# Shaping a nanobody against acetone carboxylase subunit gamma

An exposed phenylalanine marks this site on acetone carboxylase subunit gamma from Mycobacteriaceae. It sits on a strand beside a helix carrying tyrosine, tryptophan and several small side chains. All structures and binding effects here are model predictions, and experiments might show otherwise.

Target sequence: MSEYAALAKKWVEVTEKVAAGAWDGIECPKNADADVLIEIRKQRTGTDDARFEYWIHCPRCGAEIYFHSKDHYRPVPHSAD

Starting nanobody: QVQLVESGGGLVQAGGSLRLSCAASGRTDDLYTMGWFRQAPGKEREIVGAIILFIPFPYYADSVRGRVTISRDYAQNTVYLQMNSLKPEDTAVYYCAASTRILTDDEFGPEGFDYWGQGTQVTVSS

Predicted complex (target, then binder):
């Protein structure tokens, strides 16, 4: 596995954690002592429901991912009612 | 379906620069990998580089590393290939390609890509 592929796999794992709603404490693939941050913006579209823009980024190294989804991924509280 | 349309090809002197564009239309929400291939006469189609959703850095083939930049404008569904310090060896038909999968560098063969543009000729004179 190349250095590119190994780092890319770790970033895919970050996005999988975001999609699963497990946003707490996601380490930056390049900087294990830094966490990525996740920001979500609602984007209004004509007749369709809103789209969401996700911005996942490491403030340490500046790496960032943008993607759009019709679904809003949400942290799932571990405690119930 | 997805349509890919390349533009920006042409004739340029060695040492020059050229910017290619690839406009995607249709059902583009699932295009997780977009990239550029090239094919010189008598050669196999080869990856130039790719930009992959969820991976914050592009892939570049060794033959072009340091001389090209790939970027993507998500609002316009357009991918760009900026080529600098062009050499006669860069002469080829350049193809935009897209995949509905997240590909890694051992998957960047042509068979990994679902959609292809018609190609645009780049000719680098000595």
């Amino acid at each position: 596995m190349s250095e590119y592929a190994a780092l890319a796999k770790k970033w895919v794992e970050v996005t999988e954690k975001v999609a699963a709603g497990a946003w707490d404490g996601i380490e930056c693939p390049k900087n294990a002592d830094a966490d990525v941050l996740i920001e979500i913006r609602k984007q209004r579209t004509g007749t369709d429901d809103a789209r969401f823009e996700y911005w996942i980024h490491c403030p340490r190294c500046g790496a960032e991912i943008y993607f759009h989804s019709k679904d809003h991924y949400r942290p799932v509280p571990h405690s119930a009612d | 379906q997805v349509q890919l349309v390349e533009s920006g090809g042409g004739l340029v002197q060695a040492g020059g620069s050229l910017r290619l564009s690839c406009a995607a239309s249709g059902r583009t929400d699932d295009l997780y990998t977009m990239g550029w291939f090239r094919q010189a006469p008598g050669k196999e189609r080869e990856i130039v580089g790719a930009i992959i959703l969820f991976i914050p850095f592009p892939y570049y083939a060794d033959s072009v590393r340091g001389r090209v930049t790939i970027s993507r404008d998500y609002a316009q569904n357009t991918v760009y290939l900026q080529m600098n310090s062009l050499k006669p060896e860069d002469t080829a038909v350049y193809y935009c390609a897209a995949s509905t999968r997240i590909l890694t560098d051992d998957e960047f063969g042509p068979e990994g890509f679902d959609y292809w543009g018609q190609g645009t000729q780049v000719t680098v004179s000595s």

Residues are numbered sequentially along each chain, not by an antibody scheme. Each round makes its swaps in the parent, the best design so far, and is compared with it.

## CDR2 and the edge of CDR3

Round 1. What happens with binder Phe54 to Gln and Asp105 to Ala? Phe54, in CDR2, rests against target Thr15 and Phe67, while Asp105, in CDR3, only grazes target Ser2 and Ala5.

Prediction: The pair comes out behind. No reliable pose emerges, and the loss cannot be assigned to either swap alone.

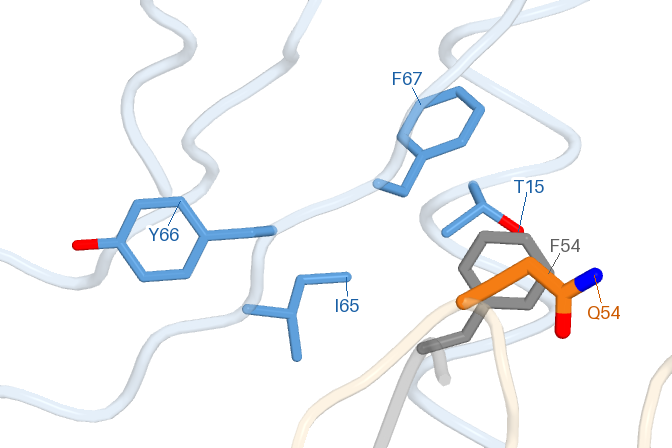
Phe54 to Gln near target Thr15 and Phe67, with the old side chain gray, the new one orange and target residues blue. Dashes in these pictures mark polar contacts in a single prediction; the text follows the consensus of the predictions, so the two can differ.

Round 2. How do binder Phe57 to Tyr and Asp105 to Tyr fare together? Phe57 lies against Tyr4 and Leu7 of the target helix, and Asp105 is at the rim.

Prediction: Computed binding goes down, and the placement is uncertain. A hydroxyl may suit the greasy helix face poorly, but either swap could be responsible.

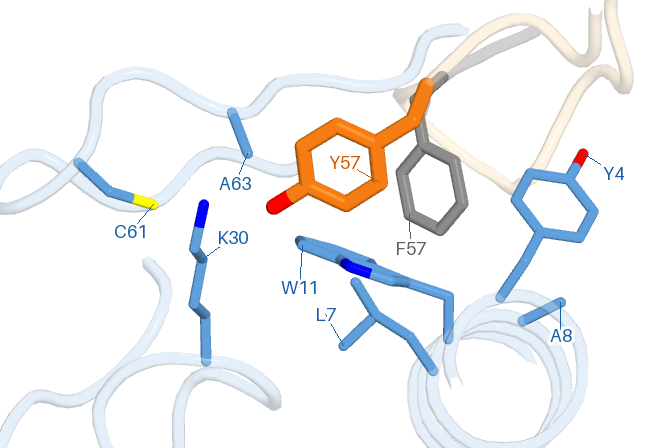
Phe57 to Tyr near target Tyr4, Leu7, Ala8 and Trp11.

Round 3. What about binder Phe57 to Trp with Tyr59 to Ser? Both original rings touch target Tyr4.

Prediction: The combination is computed to be unfavorable, with no dependable pose. Tryptophan may crowd the helix, or serine may leave Tyr4 less covered.

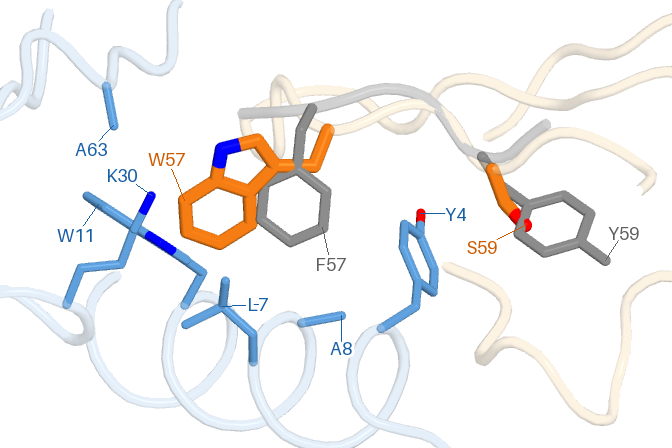
Phe57 to Trp and Tyr59 to Ser, laid onto the parent's pose near target Tyr4, Leu7 and Trp11.

Round 4. What does binder Phe54 to Thr do on its own? The ring spans target Thr15 and Phe67.

Prediction: This is expected to be a weaker binder, and its position is unresolved. Threonine is probably too short and polar to cover that patch.

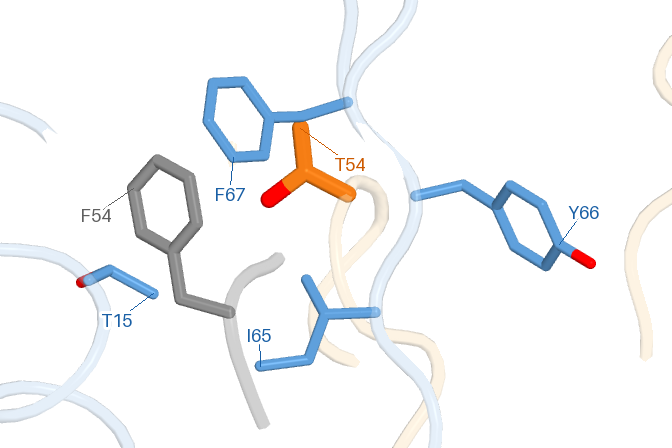
Phe54 to Thr, laid onto the parent's pose near target Thr15 and Phe67.

Round 5. And binder Phe54 to Ile, against the same two target residues?

Prediction: The swap is predicted to be harmless but no gain, so the parent stays. Ile54 keeps both contacts and reaches target Val12, while binder Leu53 meets target Tyr66. Nonpolar bulk apparently can stand in for the ring.

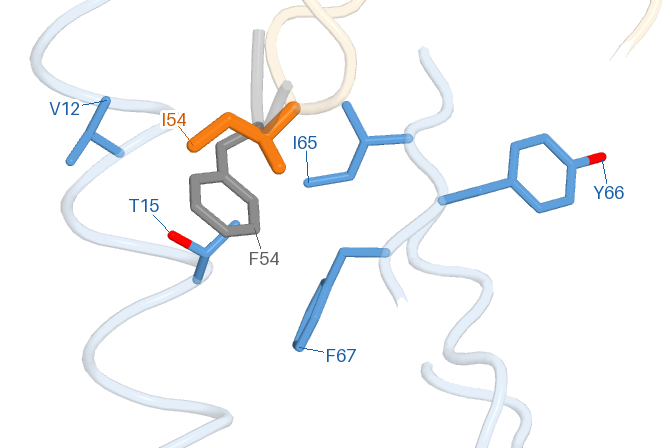
Phe54 to Ile near target Val12, Thr15 and Phe67.

## Around the start of the target helix

Round 6. What follows from binder Asp105 to Val alone? The aspartate makes only glancing contact with target Ser2 and Ala5.

Prediction: Valine comes out behind, without a trustworthy pose. A nonpolar group may be ill suited to this exposed spot.

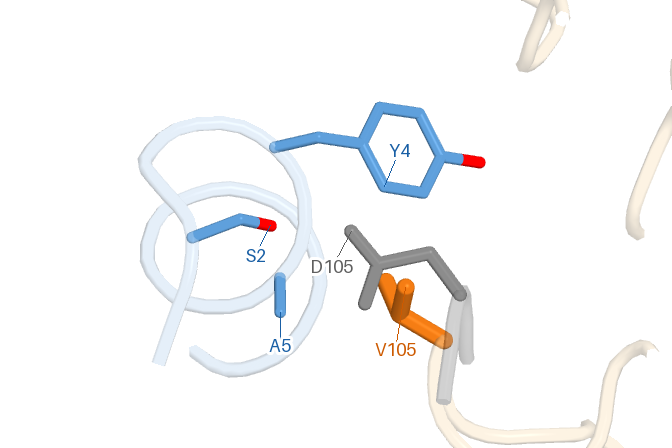
Asp105 to Val, laid onto the parent's pose near target Ser2, Tyr4 and Ala5.

Round 7. How does binder Ile52 to Met fare? This CDR2 residue just brushes target Tyr4.

Prediction: Computed binding falls, and no clear pose is found. So light a contact does not explain the loss, though the branched isoleucine may brace the loop.

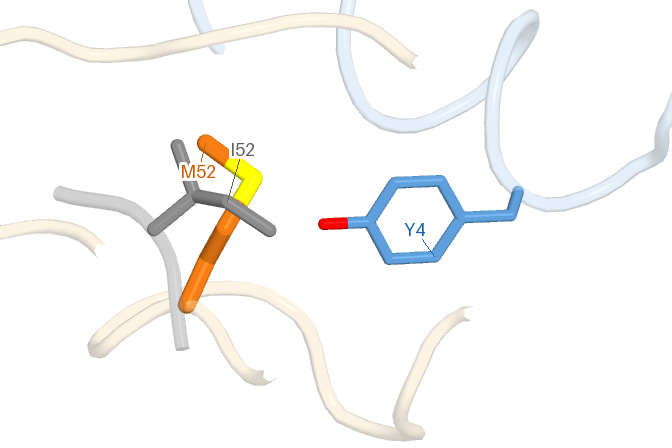
Ile52 to Met beside target Tyr4.

Round 8. What if binder Asp105 to Lys reverses the charge near target Ser2 and Ala5?

Prediction: Lysine is predicted to be harmful, and the docking is uncertain. Every variant lacking Asp105 has trailed, perhaps because a carboxylate suits the partial positive charge where a helix begins.

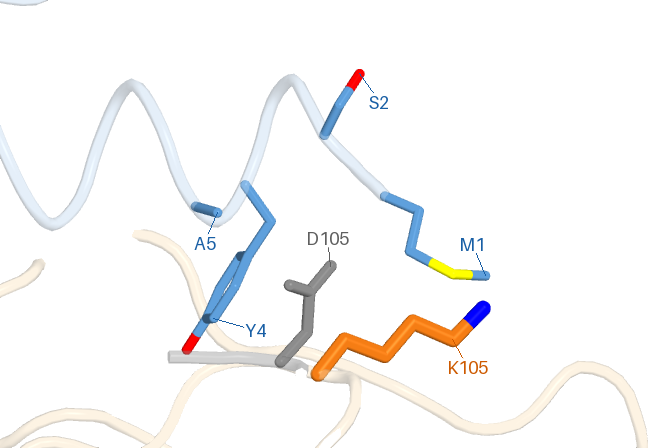
Asp105 to Lys near target Met1, Ser2, Tyr4 and Ala5.

## CDR2 along the target strand

Round 9. What does binder Pro56 to Gly do? The proline nestles against target Trp11, Ala63, Glu64 and Ile65.

Prediction: The variant comes out far ahead and becomes the parent. Gly56 only skims target Tyr66, but the pose shifts. Binder Ile55 trades target Ala8 for Ile65, Phe57 gains a backbone hydrogen bond to target Tyr4, and framework Tyr74 meets target His68. Removing the rigid proline probably lets the loop settle along the strand.

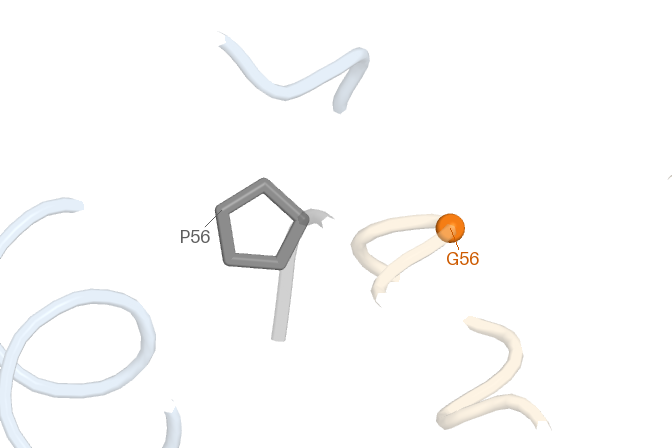
Pro56 to Gly, with the old binder laid onto the new pose.

Round 10. What about binder Pro58 to Gln? This proline lightly touches target Tyr4.

Prediction: Computed binding drops sharply, leaving no credible pose. Pro58 may hold the loop in a shape that presents its neighbors, Phe57 and Tyr59, to the helix.

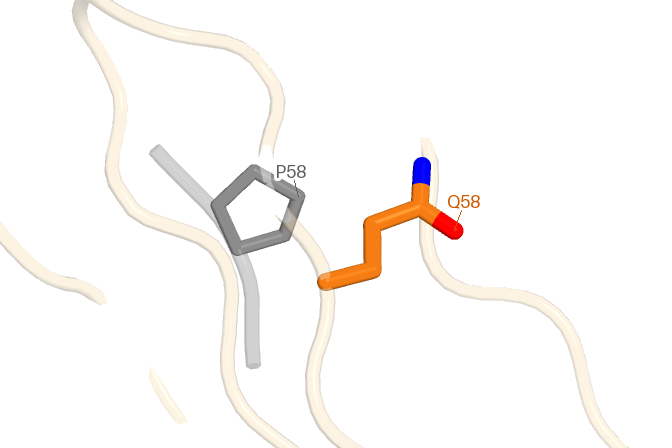
Pro58 to Gln, with no target residue close enough to draw.

Round 11. How does binder Phe54 to Tyr fare? In the present pose, the ring contacts target Val12 and Phe67.

Prediction: Tyrosine is computed to be favorable and is carried forward. It stays against Phe67, leaves Val12, and forms a backbone-to-backbone hydrogen bond with target His68. Since that bond does not involve the hydroxyl, the gain may come from how the ring seats the main chain.

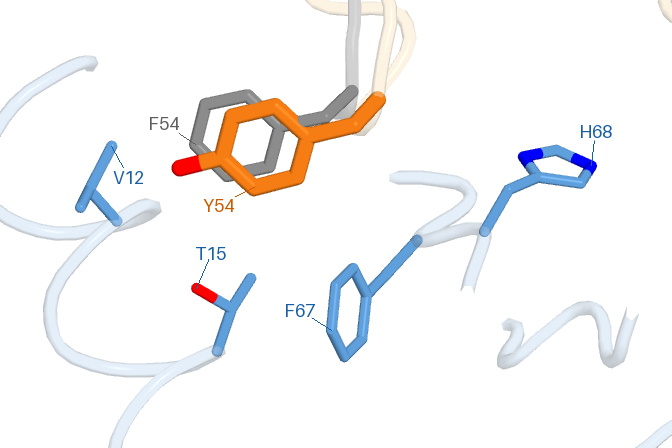
Phe54 to Tyr near target Val12, Thr15, Phe67 and His68.

## CDR3 and the helix face

Round 12. What does binder Phe108 to Tyr do? This CDR3 ring leans on target Tyr4.

Prediction: The variant is expected to be a much weaker binder. Tyr108 hydrogen-bonds to Tyr4 in place of the packing, and binder Ile55 loses target Phe67. Accommodating the hydroxyl may disturb the wider fit.

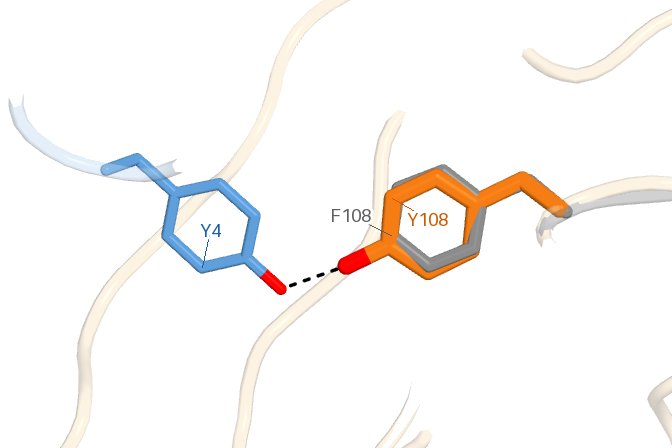
Phe108 to Tyr beside target Tyr4, with the old binder laid onto the new pose.

Round 13. What happens with binder Gly112 to Asn? This CDR3 glycine has no lasting contact with the target.

Prediction: Asparagine comes out far behind, with no settled pose. Contacts offer no explanation, but the loop may need a bend or tight space that only glycine allows.

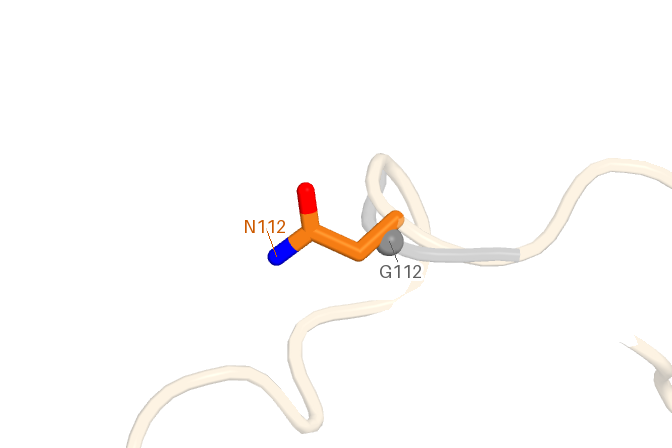
Gly112 to Asn, laid onto the parent's pose.

Round 14. How do binder Gly56 to Ser and Thr104 to Phe fare together? Gly56 grazes target Tyr66, and Thr104 sits against target Tyr4 and Ala5.

Prediction: The pair is predicted to be helpful, giving a new parent. Ser56 brushes Tyr66 and His68, while Phe104 covers Ala5, Ala8 and Lys9. Small alanines plausibly leave a shelf for the ring, though neither swap is tested alone.

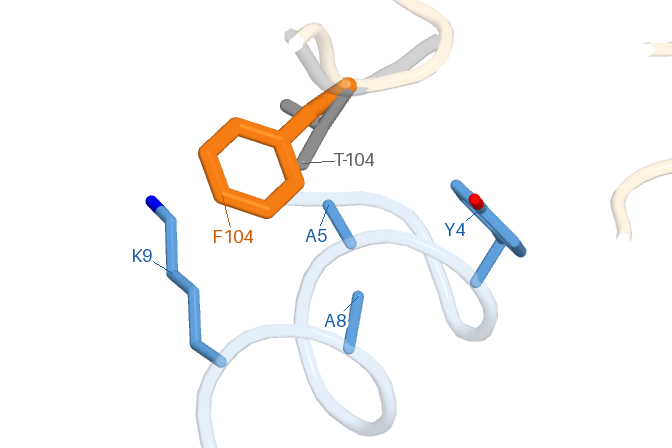
Thr104 to Phe near target Tyr4, Ala5, Ala8 and Lys9.

## Across helix and strand

Round 15. What about binder Tyr59 to Lys with Phe104 to Tyr? Tyr59 touches target Tyr4, and Phe104 lies over Ala5, Ala8 and Lys9.

Prediction: Computed binding is about level, and the parent is kept. Both new side chains retain those contacts, suggesting some tolerance. Binder Ile55 loses target Phe67 and its backbone bond to Tyr66, and Phe57 loses target Ile65. The contacts do not show why this costs so little.

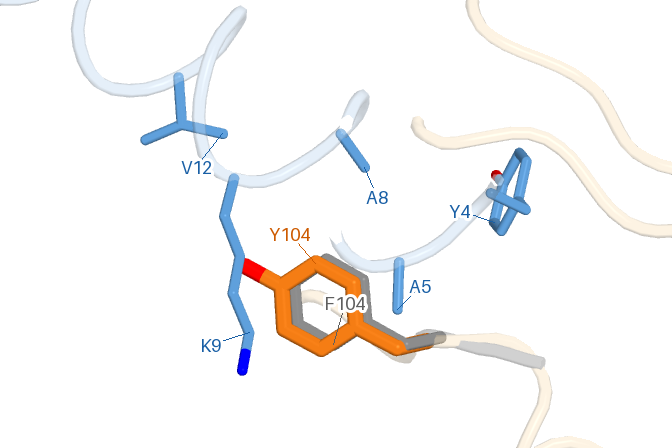
Phe104 to Tyr near target Ala5, Ala8 and Lys9.

Round 16. What does binder Tyr54 to Arg do? The tyrosine rests on target Phe67, its backbone bonded to that of His68.

Prediction: Arginine is computed to be unfavorable, so Tyr54 stays. Arg54 keeps both interactions, but binder Ile55 loses target Phe67 and Phe57 loses target Ile65. A flexible, charged chain may seat the loop less well than a ring.

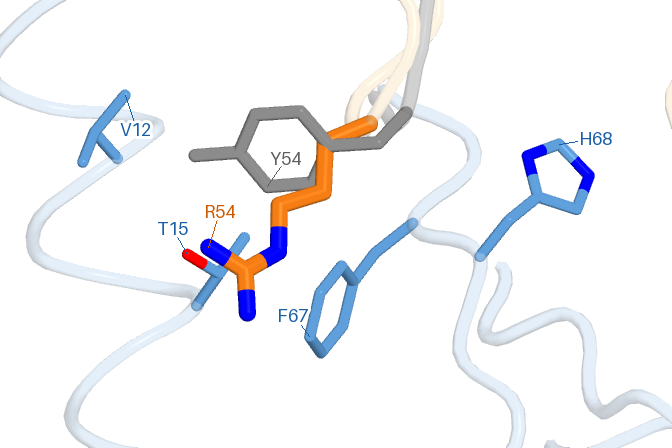
Tyr54 to Arg near target Val12, Thr15, Phe67 and His68.

## The assembled interface

The best design comes from round 14 and differs from the start by Phe54 to Tyr, Pro56 to Ser and Thr104 to Phe. It comes out far ahead of the start in the prediction, with a confidently modelled interface.

Final nanobody: QVQLVESGGGLVQAGGSLRLSCAASGRTDDLYTMGWFRQAPGKEREIVGAIILYISFPYYADSVRGRVTISRDYAQNTVYLQMNSLKPEDTAVYYCAASTRILFDDEFGPEGFDYWGQGTQVTVSS

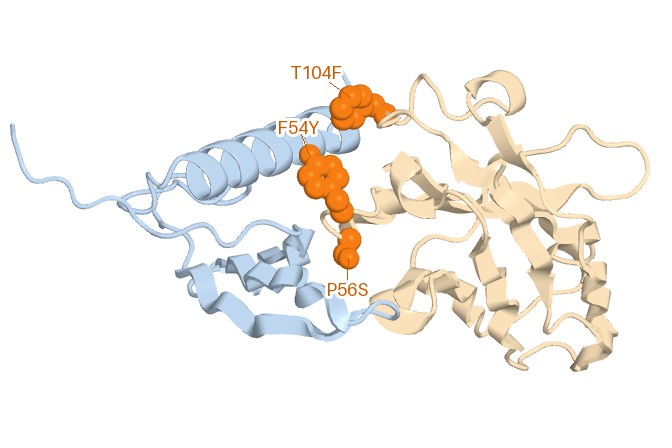
The final complex, with the target pale blue, the binder pale orange and the changed side chains as orange spheres.

Along the target strand, the predictions favor a binder whose CDR2 backbone pairs with Tyr66 and His68. Binder position 54 needs a large, mostly nonpolar side chain against target Phe67, with tyrosine the best tried. Ile55 covers target Ile65 and Phe67, and position 56 does well with glycine or serine. Binder Tyr74 meets target His68, and Asp29 in CDR1 forms a salt bridge with target Arg51.

On the helix, the predictions favor aromatic cover. Binder Phe57 reaches target Tyr4, Leu7, Ala8 and Trp11, as well as Ile65 on the strand. Tyr59 and Phe108 flank Tyr4, and a ring at 104 lies over Ala5, Ala8 and Lys9. Binder Asp105 is best kept, and in the final model it hydrogen-bonds to target Ser2 and touches Tyr4.

The predictions disfavor proline at binder position 56, threonine or arginine at 54, and a hydroxyl on the ring at 108. They also favor leaving Ile52, Pro58 and Gly112 alone, since residues that hardly meet the target may still shape the loops that do.